# Nanobody variants against peptide deformylase

The target was peptide deformylase from Eubacteriales: MVRPIVKDKFLLSQKSAPADKNDLQTAQDMVETIAAHAEECVGMAANMIGVLKRIIVFQDLNRYIVMINPVIKWASPETYETNEGCLCHEGAKNVTRHEEIDVEFLDMRMKKCRVKYSGITAEIIQHEMDHLEGILI

The starting nanobody, numbered sequentially along its chain: QVQLVESGGGLVQPGGRLRLSCAASGFDMKGAYMQWYRQSPGTERELVAAIWMRNGQLDYGDSVKGRFTISRDNAKTTVYLEMNSLKPEDTATYYCSAIKSSPRYWGRGTQVTVSS

Computed backbone of the complex, before any changes:
Amino acid sequence: MVRPIVKDKFLLSQKSAPADKNDLQTAQDMVETIAAHAEECVGMAANMIGVLKRIIVFQDLNRYIVMINPVIKWASPETYETNEGCLCHEGAKNVTRHEEIDVEFLDMRMKKCRVKYSGITAEIIQHEMDHLEGILI
Amino acid sequence: QVQLVESGGGLVQPGGRLRLSCAASGFDMKGAYMQWYRQSPGTERELVAAIWMRNGQLDYGDSVKGRFTISRDNAKTTVYLEMNSLKPEDTATYYCSAIKSSPRYWGRGTQVTVSS
């Protein structure tokens, strides 16, 4: 189901808890919600629909990718400065991002995956993972 | 306040060529992921080509690889889509899109029609 976007900074500043198979409906709701906002949104953490679980969804080319309990296992020493905005709040913030990341996560079948990302996709993943820590970005 | 404006669409014969342009106002393309999407009636929007303005990294959809080229001007204020060897299935509205992390912006589109 498509869910309302949460704008409450208090909720958005909370750390998210690990997800399990009982949270797969939330992951599906996130896919439907981000697709309903495709005009303005390319990435989302579960707290943006009011659920404090470690789930992110983002657009990669023509597909939406779900990551359950994502963990950066390795990040490149090469970094860059960028200015990032978010659907949940006004303005943009300057942040430092790694050029490459190696991410371990569970997919929608709860299968363990480990994938290296670079480019804009790596930036989006790092942005959404900040939301899991309650960072307002 | 952010506006993306596409131009260069039109009617062209099969095998023909067109060049689309996308310009922005209220928006600095530096650091953005600039994209061309297209949509035919009754279909979903489809990624055609993309360029990361930070480092020049390119991505292409499989159906246009080798025929279309995305590029940018030296000032990084305009993105182009050069379309060669056009086919009737390339008929669509072409949209410029920009991503700065989470937010996405869209242009209003320009029509490309490939027909004899």
């Amino acid at each position: 189901m498509v869910r309302p976007i949460v704008k409450d900074k208090f909720l958005l500043s909370q750390k998210s808890a690990p997800a399990d198979k009982n949270d797969l409906q939330t992951a599906q709701d996130m896919v439907e919600t981000i697709a309903a906002h495709a005009e303005e949104c390319v990435g989302m953490a579960a707290n943006m629909i009011g659920v404090l679980k470690r789930i992110i969804v983002f657009q990669d080319l023509n597909r939406y990718i779900v990551m359950i309990n994502p963990v950066i296992k390795w990040a490149s020493p090469e970094t860059y400065e960028t200015n990032e905005g978010c659907l949940c709040h006004e303005g943009a913030k300057n942040v430092t991002r790694h050029e490459e990341i190696d991410v371990e996560f569970l997919d929608m079948r709860m299968k363990k995956c480990r994938v290296k990302y670079s480019g804009i996709t790596a930036e989006i993943i790092q942005h959404e993972m900040d939301h899991l820590e309650g960072i307002l970005i | 306040q952010v506006q993306l404006v596409e131009s260069g669409g039109g009617l062209v014969q099969p095998g023909g060529r067109l060049r689309l342009s996308c310009a922005a106002s209220g928006f600095d393309m530096k650091g953005a992921y600039m994209q061309w999407y297209r949509q035919s009636p009754g279909t979903e929007r489809e990624l055609v080509a993309a360029i990361w303005m930070r480092n020049g990294q390119l991505d292409y959809g499989d159906s246009v690889k080798g025929r279309f080229t995305i590029s940018r001007d030296n000032a990084k204020t305009t993105v182009y889509l050069e379309m060669n060897s056009l086919k009737p299935e390339d008929t669509a509205t072409y949209y410029c899109s920009a991503i700065k992390s989470s937010p996405r912006y869209w242009g209003r589109g320009t029509q490309v029609t490939v027909s004899s």

No experiments went into this work, so all structures and binding effects are computational predictions.

1. W52->A + S102->T. The binder's W52, in CDR2, lay against target Y80, G119 and I120. S102, in CDR3, hydrogen-bonded to the backbone of target V42 and G43 and touched H127. The variant scored below the starting design, which remained the incumbent. No reliable binding pose emerged. Removing tryptophan's broad ring was a plausible cause, though the added methyl at 102 could also have contributed.

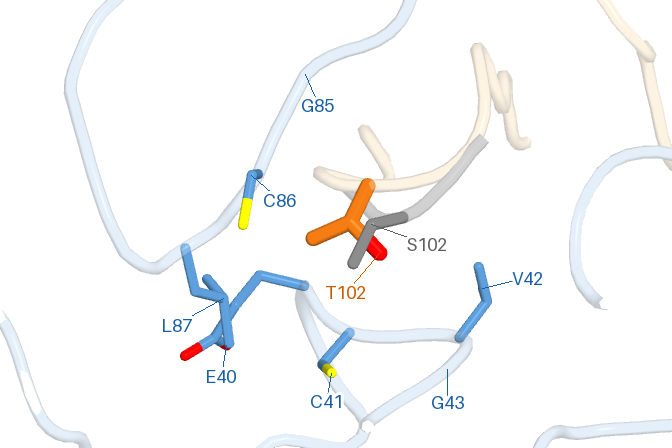
S102->T near target V42, G43 and C86, with the old side chain gray, the new one orange and target residues blue. These views use one predicted model apiece and draw its polar contacts as dashes; the discussion ignores those that don't recur across predictions.

2. S101->N. This CDR3 serine hydrogen-bonded to target E84 and E123. Predicted binding was about the same, and serine stayed. Asparagine only grazed target N83, E84, G85 and A92, suggesting that the serine's hydrogen bonds were not essential.

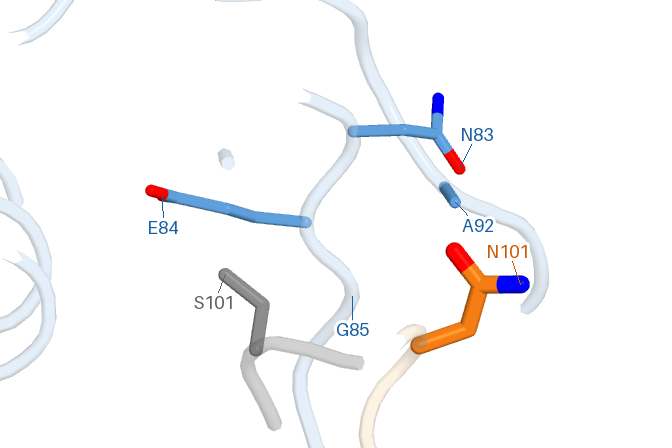
S101->N near target N83, E84 and G85, with the old binder laid onto the new pose.

3. R104->Q. The CDR3 arginine ran along target E39, E40 and V42, hydrogen-bonding to Q59 and the backbone of A38 and E40. The change brought a predicted loss and was dropped. The model could not settle on a pose. Glutamine, shorter and polar at its tip, may have covered this stretch poorly.

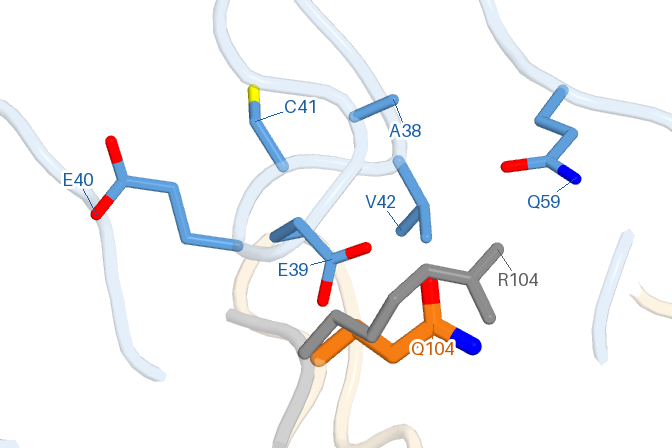
R104->Q beside target A38 through V42 and Q59.

4. Q57->F. The glutamine, in CDR2, just brushed target G119. The variant scored level with the incumbent and was not kept. Phenylalanine found no lasting contact, so the position probably lay too far out for a ring to help.

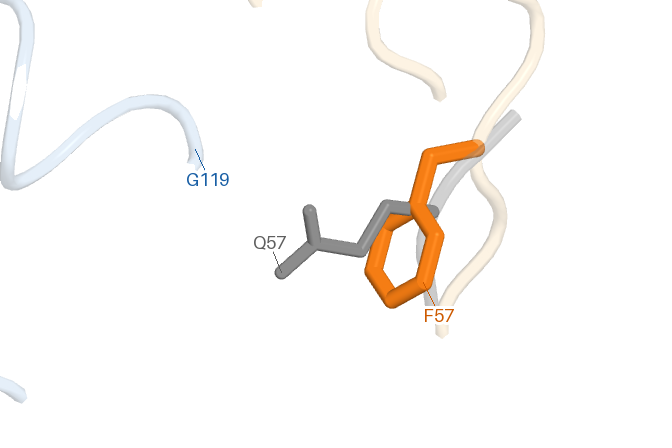
Q57->F near target G119.

5. Y33->F + S102->Y. Y33, in CDR1, rested on target I120, while S102 bonded to the V42 and G43 backbone. Predicted binding hardly moved, and the incumbent stood. F33 covered target G119, I120 and E123. Y102 lay on E40, G85, C86 and L87, with its backbone bonded to G85. Meanwhile, the binder's W52 lost target I120 and R104 lost V42, so gains and losses may have cancelled.

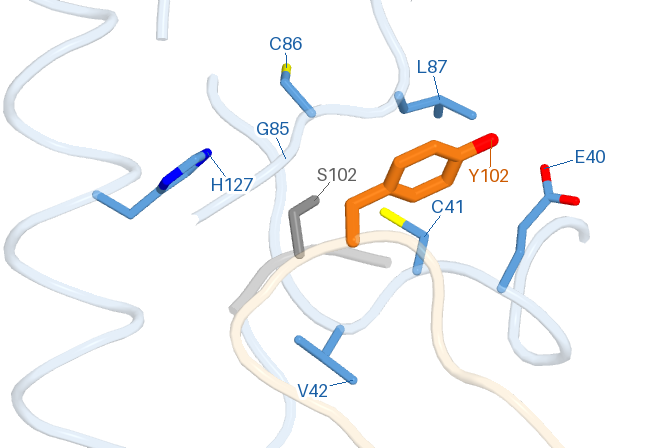
S102->Y among target E40, G85, C86 and L87.

6. W52->R + S101->K. W52 covered target Y80, G119 and I120, and S101 bonded to E84 and E123. The pair was predicted to bind far more weakly and was discarded. It yielded no dependable pose. Although the target had glutamates nearby, long charged chains may have been poor substitutes for a flat ring and a small serine. Their effects could not be separated.

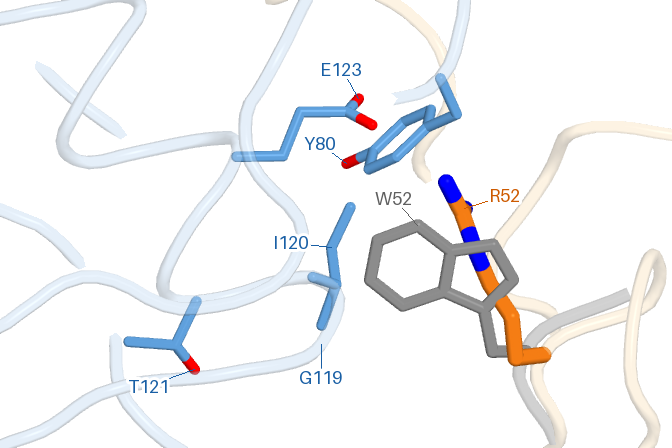
W52->R near target Y80, G119 and I120, with the variant laid onto the earlier design's pose.

7. D59->S. The binder's D59, in CDR2, had only a glancing contact with target L61. The variant scored below the incumbent, so aspartate stayed. The predicted pose became uncertain, which such a marginal contact did not explain.

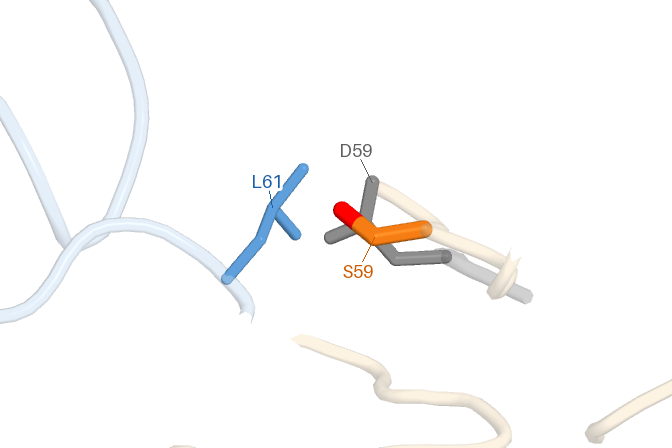
D59->S near target L61.

8. K100->Q + R104->L. In CDR3, K100 skimmed target G85, while R104 lay along the A38 to V42 stretch and reached Q59. The variant was predicted to bind more tightly and became the incumbent. Q100 hydrogen-bonded to target N83 and the G85 backbone and leaned on E84. L104 gave up the bonds to A38 and Q59 but kept the backbone bond to E40, nestling against E39, E40, C41 and V42. The binder's S101 and S102 also gained hydrogen bonds to target H127 and E128, respectively. Neither change could claim the credit alone, but nonpolar packing seemed to serve at 104 without a positive charge.

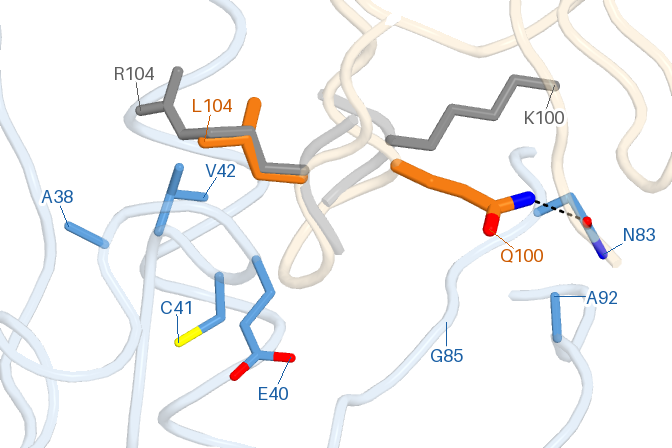
R104->L and K100->Q near target E40, C41, V42, N83 and G85.

9. P103->M. The CDR3 proline sat against target G85 and C86. This single change gave a predicted gain and was carried forward. Methionine kept those contacts and extended to L87, and the binder's S102 settled against target G43. The longer nonpolar side chain probably filled space that proline could not reach, outweighing some contacts lost by binder Q100 and S101.

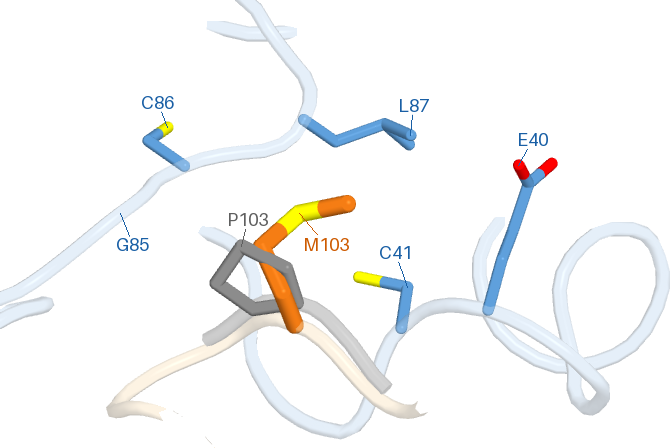
P103->M beside target G85, C86 and L87.

10. Y33->M + Q100->Y. Y33 rested on target I120, and Q100 now only brushed N83, E84 and G85. The variant scored far below the incumbent and was set aside. M33 still touched I120 and Y100 lay against N83, so the contacts offered little explanation. Losing the ring at 33 or adding bulk at 100 could have been responsible.

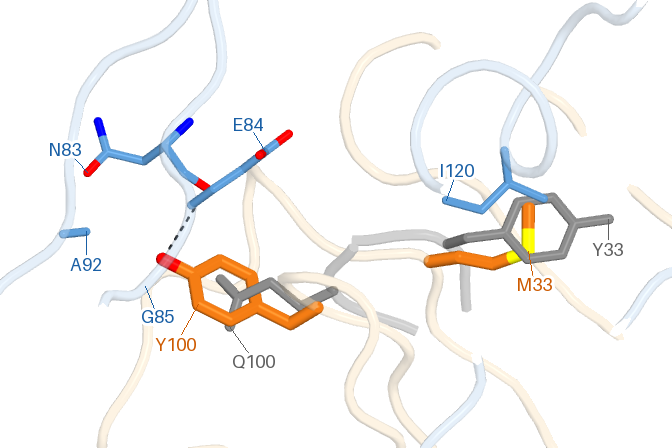
Q100->Y and Y33->M near target N83, E84, G85 and I120.

11. Y33->T + I99->T. Both binder residues touched target I120, and I99, in CDR3, also met V42. The changes were predicted to impair binding severely, and neither was kept. No trustworthy pose was found. Two smaller, more polar side chains probably left this hydrophobic patch poorly covered.

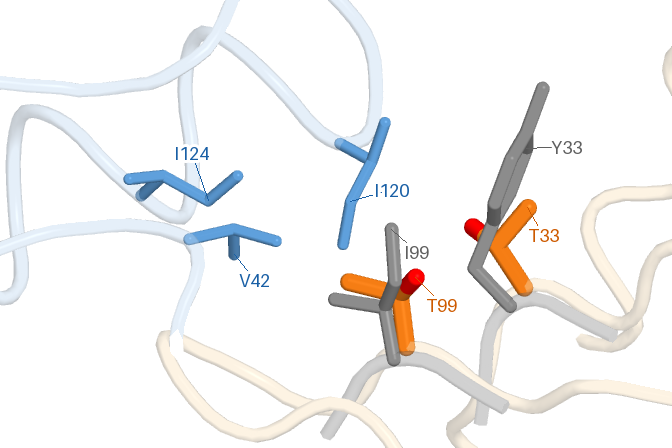
I99->T and Y33->T near target V42, I120 and I124.

12. S101->T. In the incumbent, S101 touched target E84 and hydrogen-bonded to H127. The result was a predicted tie, and serine remained. Threonine fitted against E84, E123, I124 and H127 and bonded to E123, while the binder's I99 lost target V42. There appeared to be room for a branched side chain, though with no net benefit here.

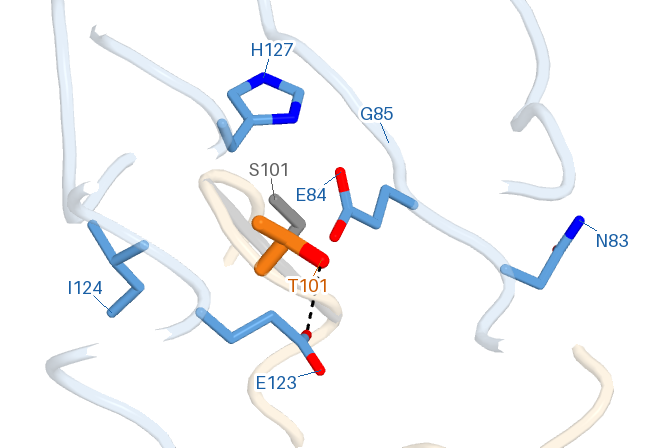
S101->T among target E84, E123, I124 and H127.

13. Q100->M. The glutamine lightly touched target N83, E84 and G85. The variant scored about even with the incumbent, which stayed in place. Methionine likewise only skirted N83 and G85, suggesting that glutamine's amide contributed little in this design.

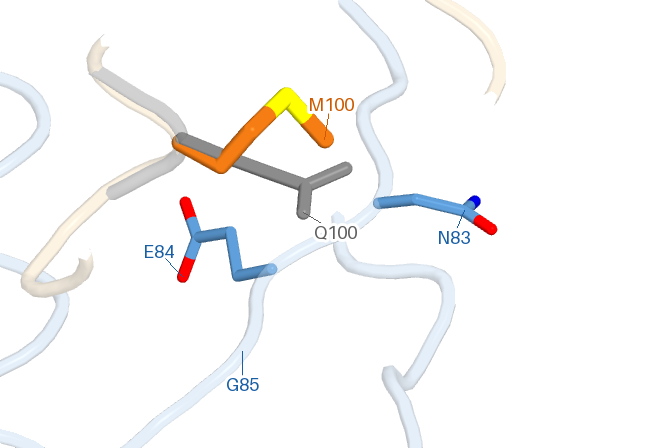
Q100->M near target N83, E84 and G85.

14. N55->Y + L104->R. N55, in CDR2, had no persistent target contact. L104 lay against target E39, E40 and V42. The variant was predicted to bind more weakly and was dropped. The restored arginine regained its bond to target Q59. Y55 hydrogen-bonded to target E99, while the binder's R54 lost its salt bridge to that glutamate and bonded to E81 and T82 instead. Disrupting the salt bridge, giving up leucine, or both may have caused the loss.

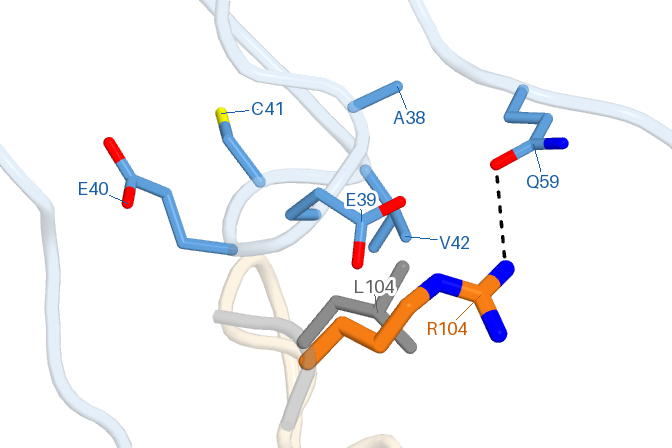
L104->R beside target E39, E40, V42 and Q59.

15. Y33->I. The tyrosine rested on target I120. Changing it alone produced a large predicted loss, so it stayed. Isoleucine still reached I120, but the binder's I99 lost target V42 and framework W106 lost E39. Hydrophobicity alone seemed insufficient: a flat ring at 33 may have supported neighboring contacts, consistent with phenylalanine being tolerated in variant 5.

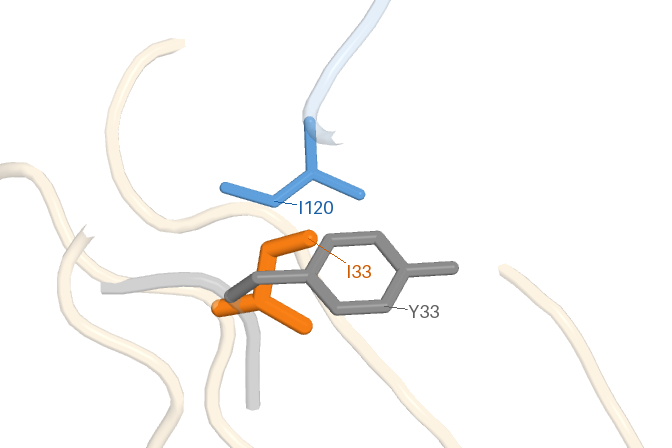
Y33->I beside target I120.

16. G31->Y + S101->V. G31, in CDR1, was just within reach of target T82. S101 touched E84 and bonded to H127. The pair was predicted to improve binding and became the new incumbent. Y31 spread over target E81, T82 and N83. V101 tucked against E84 and the helix carrying I120, E123, I124 and H127, and both V101 and S102 formed backbone bonds with target G85. Added packing at either site could have helped. Since similarly shaped threonine had only tied, the gain may have come from valine's fully nonpolar side chain, the new ring, or both.

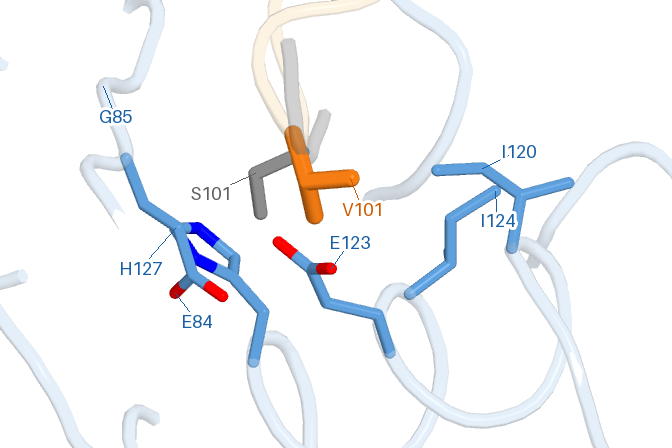
S101->V among target E84, G85, I120, E123, I124 and H127.

17. R54->T + S102->G. R54, in CDR2, lay on target Y80 and formed a salt bridge with E99. S102 made backbone bonds with V42 and G85, touched G43 and hydrogen-bonded to E128. The variant scored far below the incumbent and was discarded. T54 held no stable contact, and G102 merely grazed its surroundings. Threonine lacked arginine's reach and charge, while glycine removed a hydroxyl and may have loosened the loop. Either could have been costly.

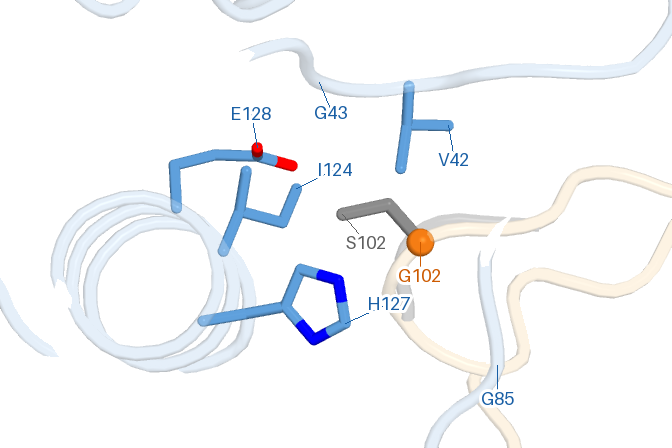
S102->G near target V42, G43, G85 and E128.

18. Y33->Q + S102->R. Y33 rested on target I120, and S102 bridged V42, G85 and E128. Predicted binding weakened sharply, and the incumbent was retained. Q33 still touched I120. R102 reached target M48 and C86, formed a salt bridge with E128 and hydrogen-bonded to H131. However, the binder's V101 lost I120 and its bond to G85, and I99 lost V42. Removing the ring at 33 might have been enough, as in variant 15, so arginine's own effect remained unclear.

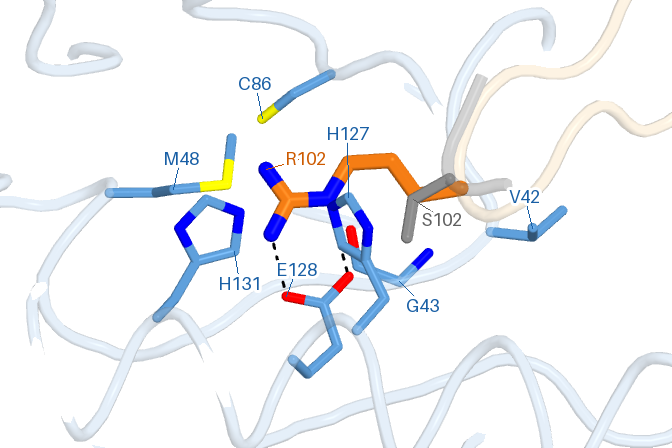
S102->R near target M48, C86, E128 and H131.

The best design was variant 16, carrying G31->Y + K100->Q + S101->V + P103->M + R104->L. It scored far above the starting nanobody, with a confidently predicted interface.

Its sequence: QVQLVESGGGLVQPGGRLRLSCAASGFDMKYAYMQWYRQSPGTERELVAAIWMRNGQLDYGDSVKGRFTISRDNAKTTVYLEMNSLKPEDTATYYCSAIQVSMLYWGRGTQVTVSS

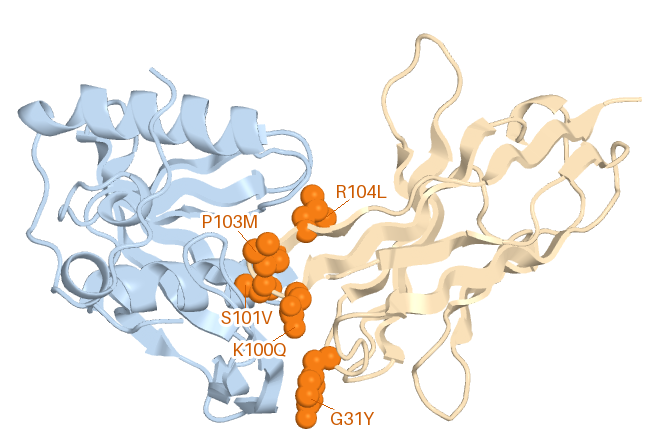
The final complex, with the target pale blue, the binder pale orange and side chains that differ from the start as orange spheres.

The predictions favored a closely packed CDR3, held by backbone hydrogen bonds to target E40, V42 and G85. Its preferred side chains were mostly nonpolar: I99 against target V42 and I120, V101 against the I120 to H127 helix, M103 reaching L87, and L104 along E39 to V42. Of these, only methionine was shown to help on its own. S102 supplied a small hydroxyl-bearing side chain for target E128, while position 100 accepted glutamine or methionine.

Around that loop, the predictions favored aromatic rings: Y33 on target I120, W52 on Y80, G119 and I120, and possibly Y31 on E81 to N83. The best design also kept salt bridges from binder R54 to target E99 and from framework R45 to E39, a residue that binder W106 touched too.

The clearest thing to avoid was a nonaromatic residue at binder position 33. R104->Q and D59->S were also disfavored individually, and replacing W52, R54 or I99 fared poorly in paired changes. Despite the target's many glutamates, no variant that added a positive side chain gave a predicted gain.